# Building an interface around a tryptophan in RusA

A tryptophan juts from a helix of endodeoxyribonuclease RusA from Cereibacter, with small alanines and charged side chains on either side. That patch is the target site for an 87-residue minibinder.

The target sequence is: MTVAFPCRIELPWPPKELSPNARPHRMVLAKRKREYRADCAWLAKAACGKLNAQRAELRFTFRPPDRKGRDKDNMIASIKAGIDGLADALGVDDRRFEMDFEIGEPVKNGAVIVEVTPA

The starting binder is: NNLSEENRREALELAERLIEVIPERYRNGKNRRRFRRMARIAERDEDAMEALQLFLDVVEEEEMDDEKFEPYYSILREMMREFEARQ

Co-folded model of the target and the binder:
Amino acid sequence: MTVAFPCRIELPWPPKELSPNARPHRMVLAKRKREYRADCAWLAKAACGKLNAQRAELRFTFRPPDRKGRDKDNMIASIKAGIDGLADALGVDDRRFEMDFEIGEPVKNGAVIVEVTPA
Amino acid sequence: NNLSEENRREALELAERLIEVIPERYRNGKNRRRFRRMARIAERDEDAMEALQLFLDVVEEEEMDDEKFEPYYSILREMMREFEARQ
């Protein structure tokens, strides 16, 4: 019932279609965005639940699926729909998120680790 | 009152919708009873209602296979047990 902070959410790596470098069909892009948003909302609800706060601090650690070089700004852009899902579940407007992003060690299939602290 | 009846109706609709959209392997009497119990929890607990709605949203959005569904469903069941235990 009481959640210890920071609470940790493990998100799936964003699908390739959400990369700003991708050029999927518009309907495919819309579907992938909705799916990723829903995944992230569910996982955030499970890990943190709704915060009793108007603001939140979020620390993102990208764990890529391989050792290929990747642009940090592109990775951030790729998870925008997921951030919307976090806002849905946490009950905090995403304009009230204070976000920090870093790159961690690769992991099979990739992951995005989010540590959430109400502010 | 009307809010209590509205919550009950909403929770039952979520339970019925879930049995229609979950993977076919899970559409059995055991899970129907589980969803009905979850609906009873949700009608009296706003956090449980939100959890049930979010679960429906992700299941409907993704056309989940069994492999993805099972861990998400396990999470739902654990959350509902915790909500039930607190009232």

The tryptophan is the target's Trp42. The binder surrounds it with Leu54, Phe55 and Val58 from helix 3 and Tyr72, Ile75, Leu76 and Met79 from helix 4, while charged residues line the rim. Each variant below mutates the current lead, meaning the best binder so far. All structures and binding outcomes here come from computation, and nothing has been measured.

## The tryptophan and its charged neighbors

What is predicted for binding when binder phenylalanine 55 goes to methionine and arginine 86 to glutamine? Decline, and a large one. In the starting design, Phe55 rests against target Trp42, while Arg86 on helix 4 only grazes target Met1. The variant has no reliable docked position. Losing the ring is the likelier cause, but this pair cannot separate the two mutations.

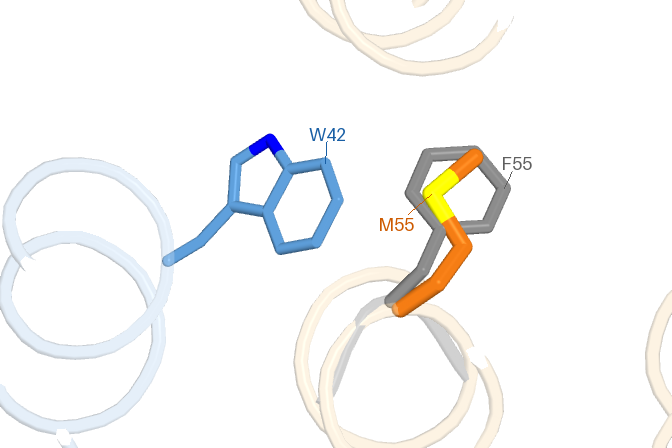
Phenylalanine 55 to methionine beside target Trp42, overlaid on the earlier pose, with the old side chain gray, the new one orange and the target blue. In every panel, a dashed line is a polar contact in that particular model; some don't hold up in repeat predictions, and the text doesn't count them.

Does phenylalanine 55 to leucine, alone, cost us anything? Yes, predicted binding falls sharply. Leucine is still hydrophobic, but it offers target Trp42 a smaller surface, and the model cannot place the binder with confidence. Hydrophobicity alone seems insufficient here.

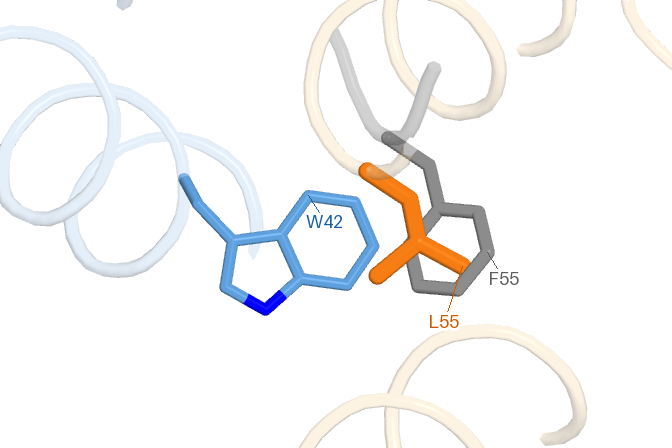
Phenylalanine 55 to leucine beside target Trp42.

What does phenylalanine 55 to isoleucine mean for target engagement? Much weaker engagement is predicted. Isoleucine branches close to the backbone and has no flat face to set against target Trp42, and no convincing complex forms. The size and shape of the phenyl ring appear to matter.

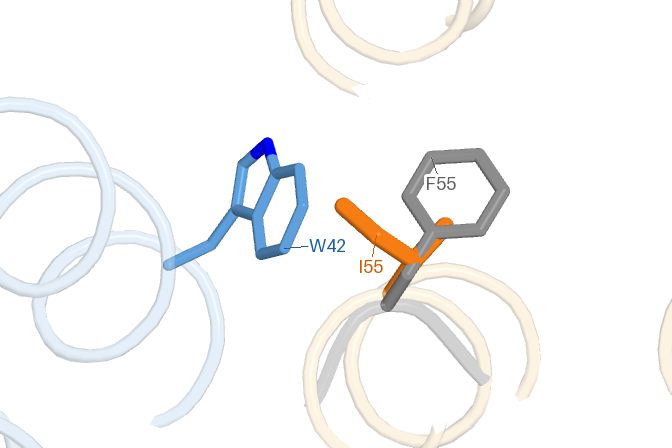
Phenylalanine 55 to isoleucine near target Trp42, overlaid on the earlier pose.

What would you expect from binder glutamate 50 to tyrosine? Expect much weaker binding. This helix 3 glutamate forms salt bridges with the target's Lys45 and Lys50. Tyrosine is bulky and uncharged, and the binder's placement becomes uncertain, plausibly because those lysines lose their partner.

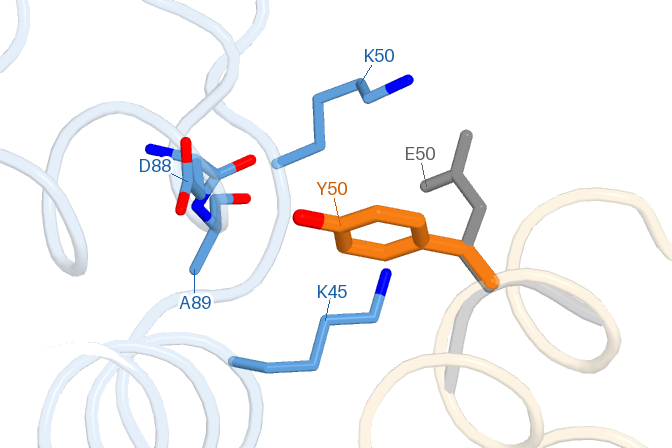
Glutamate 50 to tyrosine near target Lys45, Lys50, Asp88 and Ala89, overlaid on the earlier pose.

Which word describes the predicted effect of binder lysine 68 to isoleucine? Decline, by a wide margin. Lys68 reaches from helix 4 to pair with target Asp39. Isoleucine cannot offset that negative charge, which may be why the variant finds no dependable pose.

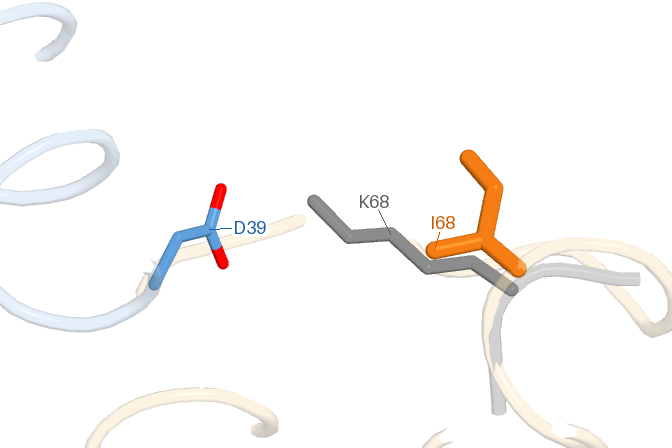
Lysine 68 to isoleucine beside target Asp39.

Is there a cost to changing binder glutamate 61 to aspartate and tyrosine 72 to valine? No, predicted binding roughly holds, but the binder docks differently. Originally, Glu61 on helix 3 bridges to target Arg34 and touches Glu35, while Tyr72 hydrogen-bonds to target Asp39 and lies against Trp42 and Leu43.

Now Asp61 pairs with target Arg26, and Val72 meets target His25 and Met27. The tie therefore says little about how the shorter side chains suit the original site, and the starting design remains the current lead.

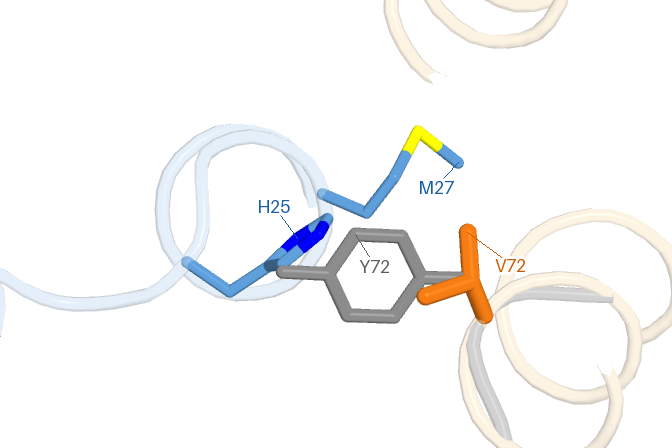
Tyrosine 72 to valine near target His25 and Met27, with the old binder overlaid on the new pose.

How does engagement respond to binder glutamate 50 to tryptophan plus isoleucine 75 to methionine? It is predicted to be far weaker. One mutation removes the charge facing target Lys45 and Lys50, and the other puts a more flexible chain where Ile75 touches target Trp42. No trustworthy pose emerges, and either change could contribute.

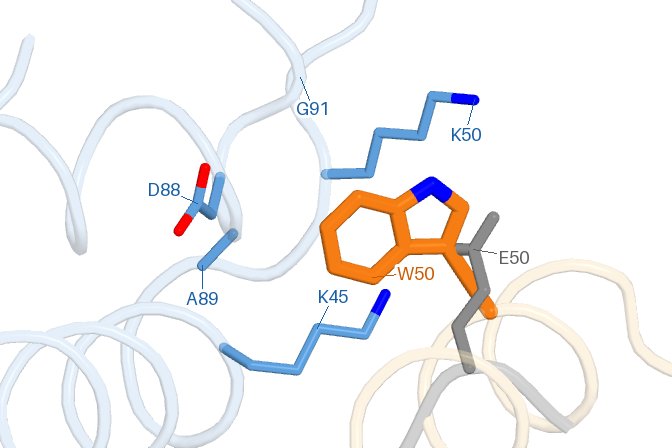
Glutamate 50 to tryptophan near target Lys45, Lys50, Asp88, Ala89 and Gly91.

## The rim around target Glu35 and Asp39

What should we expect from binder glutamate 62 to aspartate? Expect stronger binding, making this variant the current lead. Glu62, in the loop after helix 3, presses against target Glu35 and sits near Asp39, an acid among acids. The shorter Asp62 no longer packs against Glu35, and neither does binder Glu61. Less crowding may help, but Asp62 remains near both negative charges, so the contacts explain the gain only partly.

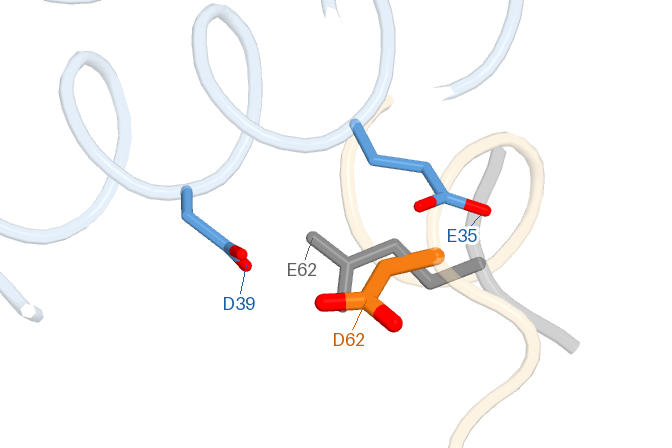
Glutamate 62 to aspartate beside target Glu35 and Asp39.

What is the forecast for binder glutamate 63 to tyrosine? Decline, and a steep one. This loop residue gives up a salt bridge with target Lys31 to lie against Glu35 and hydrogen-bond to Asp39. Its neighbors shift too: binder Asp62 takes over target Lys31, binder Glu61 leaves target Arg34 for Glu35, and binder Tyr72 replaces Val58 in packing against target Asp39. The new contacts apparently do not repay the rearrangement.

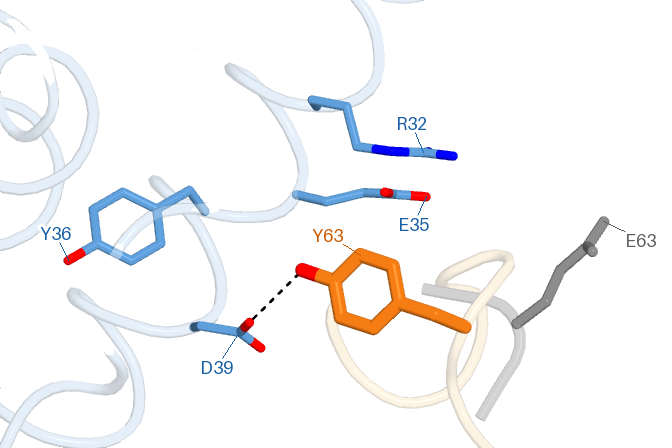
Glutamate 63 to tyrosine near target Arg32, Glu35, Tyr36 and Asp39, with the old binder overlaid on the new pose.

Does binder glutamate 61 to asparagine cost anything? Yes, modelled binding weakens. In the current lead, Glu61 touches target Arg34 and Ala38 and forms a salt bridge with the arginine. Asn61 keeps only the packing against Arg34. Amid other small shifts, binder Tyr72 loses its hydrogen bond to target Asp39, so the missing salt bridge need not be the cause.

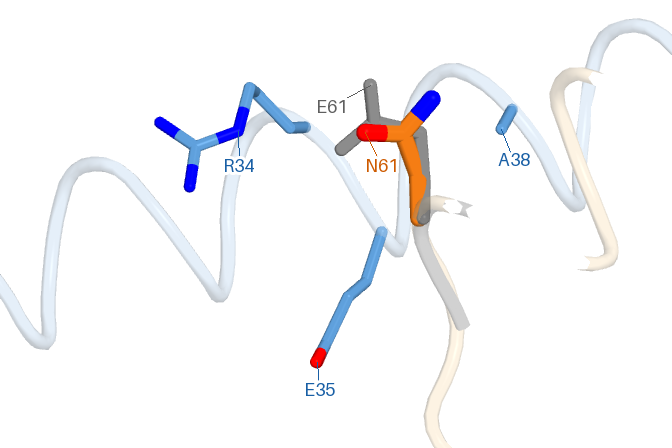
Glutamate 61 to asparagine beside target Arg34, Glu35 and Ala38.

What is the consequence of binder tyrosine 72 to phenylalanine for engagement? Weaker engagement is predicted. The ring still lies against target Trp42 and Leu43 and now touches Asp39, but without a hydroxyl it cannot donate a hydrogen bond to that acid. Binder Asp62 also moves against target Glu35. In this pose, the hydroxyl seems to earn its place.

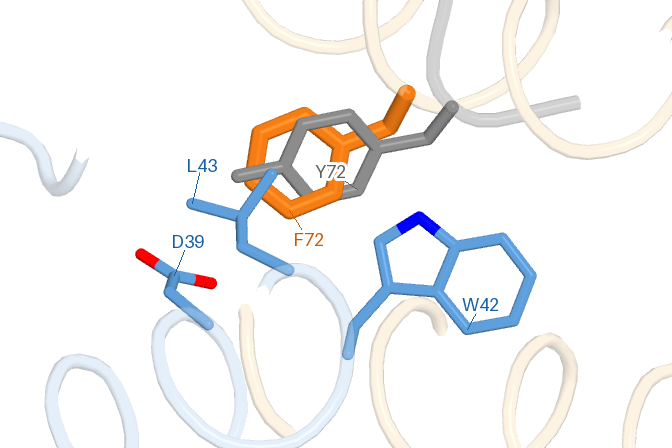
Tyrosine 72 to phenylalanine among target Asp39, Trp42 and Leu43.

What would you expect from binder glutamate 61 to alanine? Expect stronger binding, and Ala61 joins Asp62 in the current lead. The salt bridge to target Arg34 disappears, and the methyl group merely brushes target Lys31, Arg34, Glu35 and Ala38. The contacts do not explain the gain. Perhaps alanine helps by removing an acid near target Glu35 while favoring a helix, which asparagine does poorly.

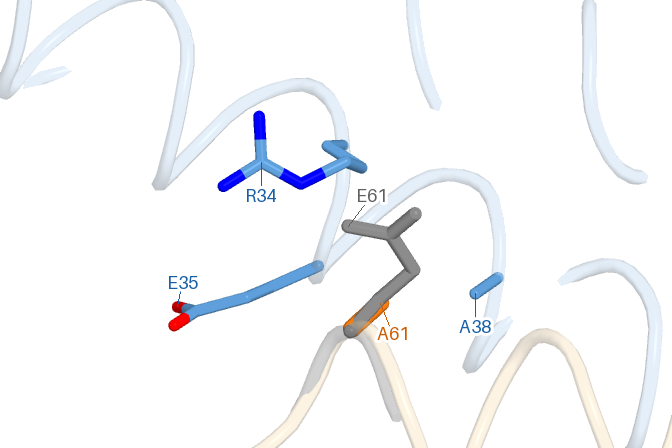
Glutamate 61 to alanine beside target Arg34, Glu35 and Ala38.

What is predicted for binder alanine 51 to valine together with aspartate 62 to asparagine? Improvement, and both mutations are carried forward. On helix 3, Ala51 hardly reaches target Trp42 and Lys45, whereas valine packs against both. In the loop, neutral Asn62 replaces a repulsive charge with packing against target Glu35 and a hydrogen bond to Asp39. That aspartate also trades packing with binder Val58 for Tyr72. Both mutations make chemical sense, and neither can claim the credit alone.

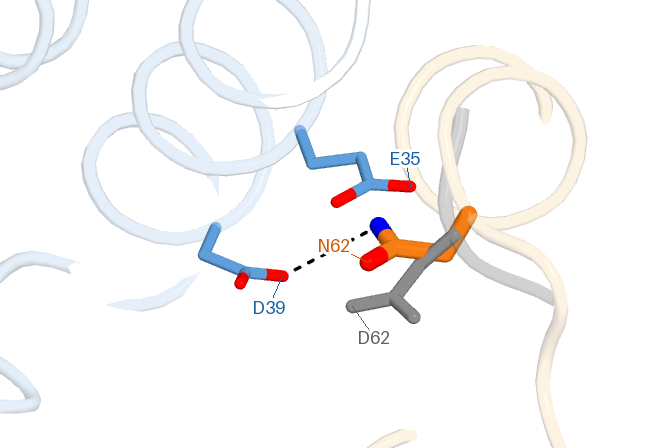
Aspartate 62 to asparagine beside target Glu35 and Asp39.

## Helix 3 against target Trp42 and Lys45

Do binder leucine 54 to valine and alanine 61 to aspartate cost us anything? Yes, a great deal of predicted binding is lost, with no clear docking arrangement. Leu54 covers target Ala41, Trp42 and Lys45, and valine has less reach. Aspartate returns an acid to the spot where Ala61 skims target Glu35. Both newcomers also suit helices less well, so either could be responsible.

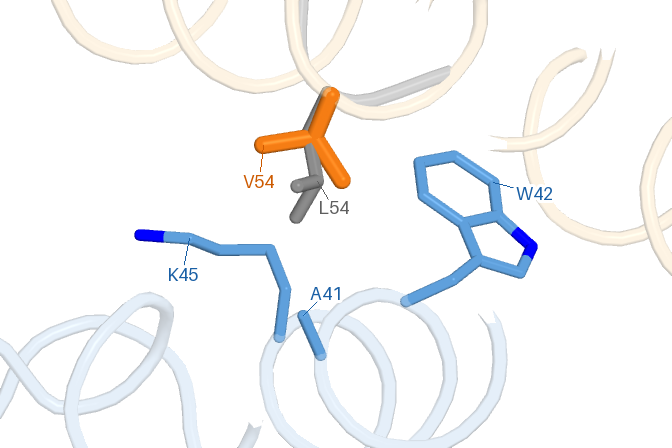
Leucine 54 to valine near target Ala41, Trp42 and Lys45, overlaid on the earlier pose.

What does phenylalanine 55 to leucine do to engagement in the current lead? Much weaker engagement is predicted. Phe55 leans on target Trp42, but the variant docks differently and Leu55 has no consistent partner. The gains elsewhere apparently cannot stand in for the ring.

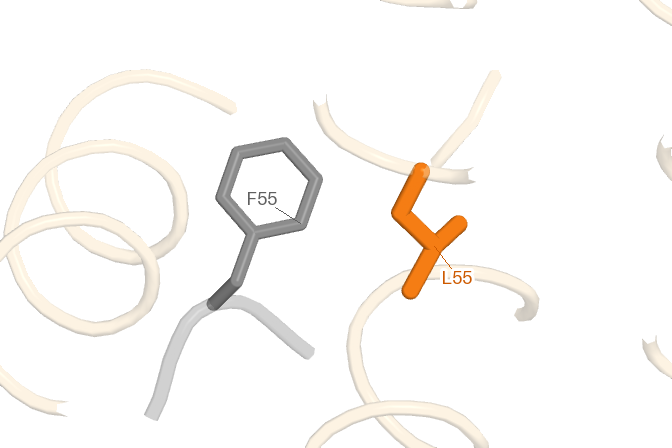
Phenylalanine 55 to leucine, with the old binder overlaid on the new pose.

What should we expect from binder leucine 54 to phenylalanine? Expect stronger binding, and this variant becomes the current lead. Phe54 keeps leucine's contacts with target Ala41, Trp42 and Lys45 and extends to Asp88 and Ala89, in another helical stretch of the target. Binder Glu50 also settles against target Lys45, and Val58 regains target Asp39. The larger ring seems to fill space that leucine leaves open.

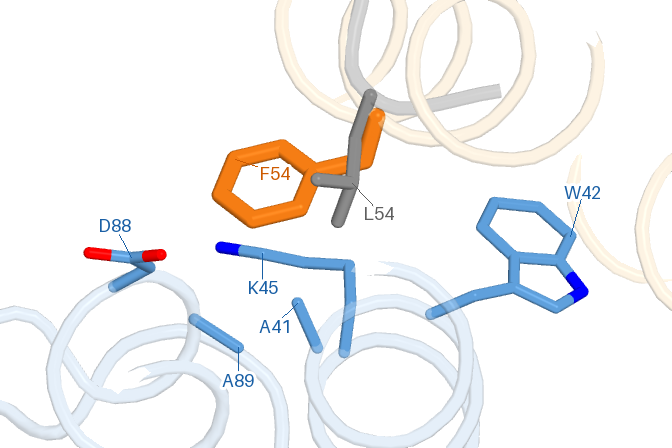
Leucine 54 to phenylalanine among target Ala41, Trp42, Lys45, Asp88 and Ala89.

Which word fits the prediction for binder phenylalanine 55 to methionine with glutamate 82 to phenylalanine? Decline, a severe one. In the current lead, Phe55 meets target Trp42 and Glu82 on helix 4 meets target Met1, but the variant cannot be placed reliably. This matches every other replacement of Phe55, although the effect at position 82 is not isolated.

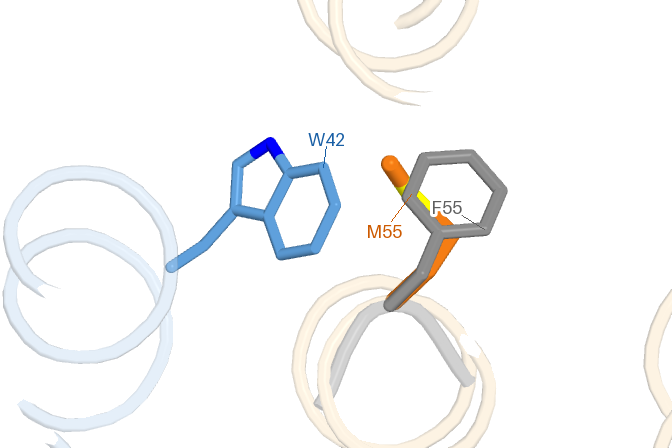
Phenylalanine 55 to methionine beside target Trp42, overlaid on the earlier pose.

Is there a price for binder phenylalanine 54 to tryptophan with asparagine 62 to lysine? Yes, computed binding drops heavily, and the pose is uncertain. Tryptophan may be too large for the space Phe54 fills between target Trp42 and Ala89. Lysine looks complementary to target Glu35 and Asp39, but it replaces a compact amide already hydrogen-bonded there. We cannot tell which mutation does the damage.

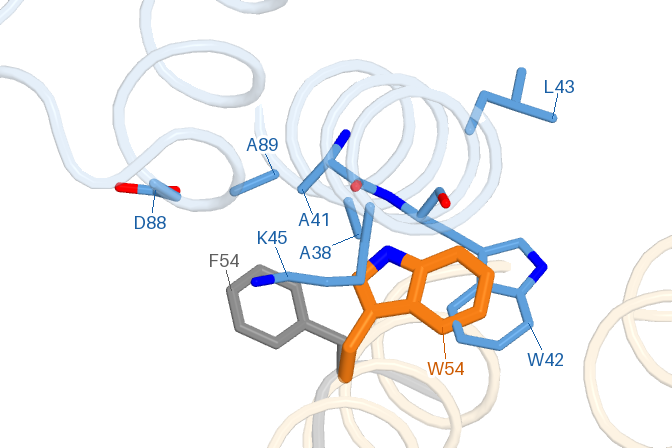
Phenylalanine 54 to tryptophan near target residues including Ala41, Trp42, Lys45, Asp88 and Ala89, overlaid on the earlier pose.

How does binder glutamate 50 to glutamine affect engagement? Far weaker engagement is predicted. Glutamine has nearly the same shape but cannot form the salt bridges to target Lys45 and Lys50, and the model finds no convincing complex. Alongside the tyrosine and tryptophan variants, this suggests that the negative charge itself matters.

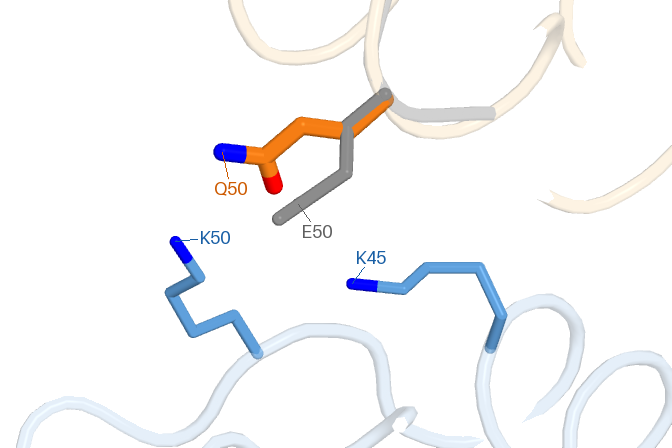
Glutamate 50 to glutamine beside target Lys45 and Lys50, overlaid on the earlier pose.

## The whole interface

The best design overall carries alanine 51 to valine, leucine 54 to phenylalanine, glutamate 61 to alanine and glutamate 62 to asparagine, the last reached by way of aspartate. It is predicted to bind far better than the starting design, and its interface is modelled with confidence.

Its sequence is: NNLSEENRREALELAERLIEVIPERYRNGKNRRRFRRMARIAERDEDAMEVLQFFLDVVEANEMDDEKFEPYYSILREMMREFEARQ

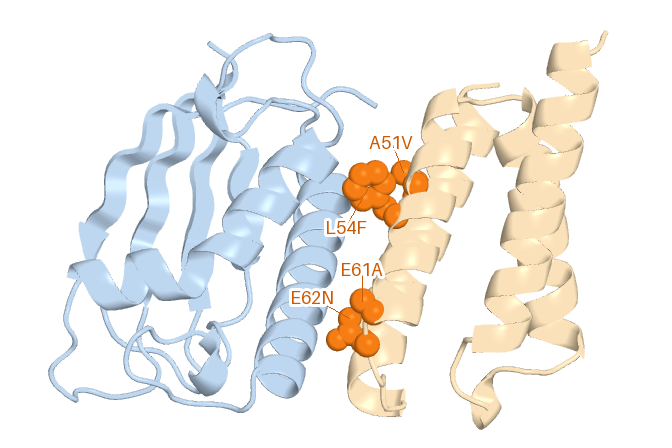
The final complex, with the target pale blue, the binder pale orange and side chains that differ from the start shown as orange spheres.

The predictions favor a closely fitted hydrophobic cradle around target Trp42. On the binder, that means phenylalanine at 55 and another at 54, large enough to reach target Asp88 and Ala89. Binder Val51, Val58, Ile75 and Leu76 complete the cradle, though none is tested alone.

Around it, they favor specific polar partners. The binder's Glu50 supplies a negative charge for target Lys45 and Lys50. Target Asp39 is met by the positive charge of binder Lys68, the hydroxyl of Tyr72 and the amide of Asn62, although the amide's benefit is seen only together with Val51. At binder position 61, a small alanine fares better than a salt-bridging glutamate.

The changes they disfavor are replacing the binder's ring at 55 with an aliphatic chain, removing the charge at 50 or 68, dropping the hydroxyl at 72 in this pose, and putting asparagine at 61 or tyrosine at 63. They also suggest keeping acids away from binder positions 61 and 62, which face the target's own Glu35 and Asp39.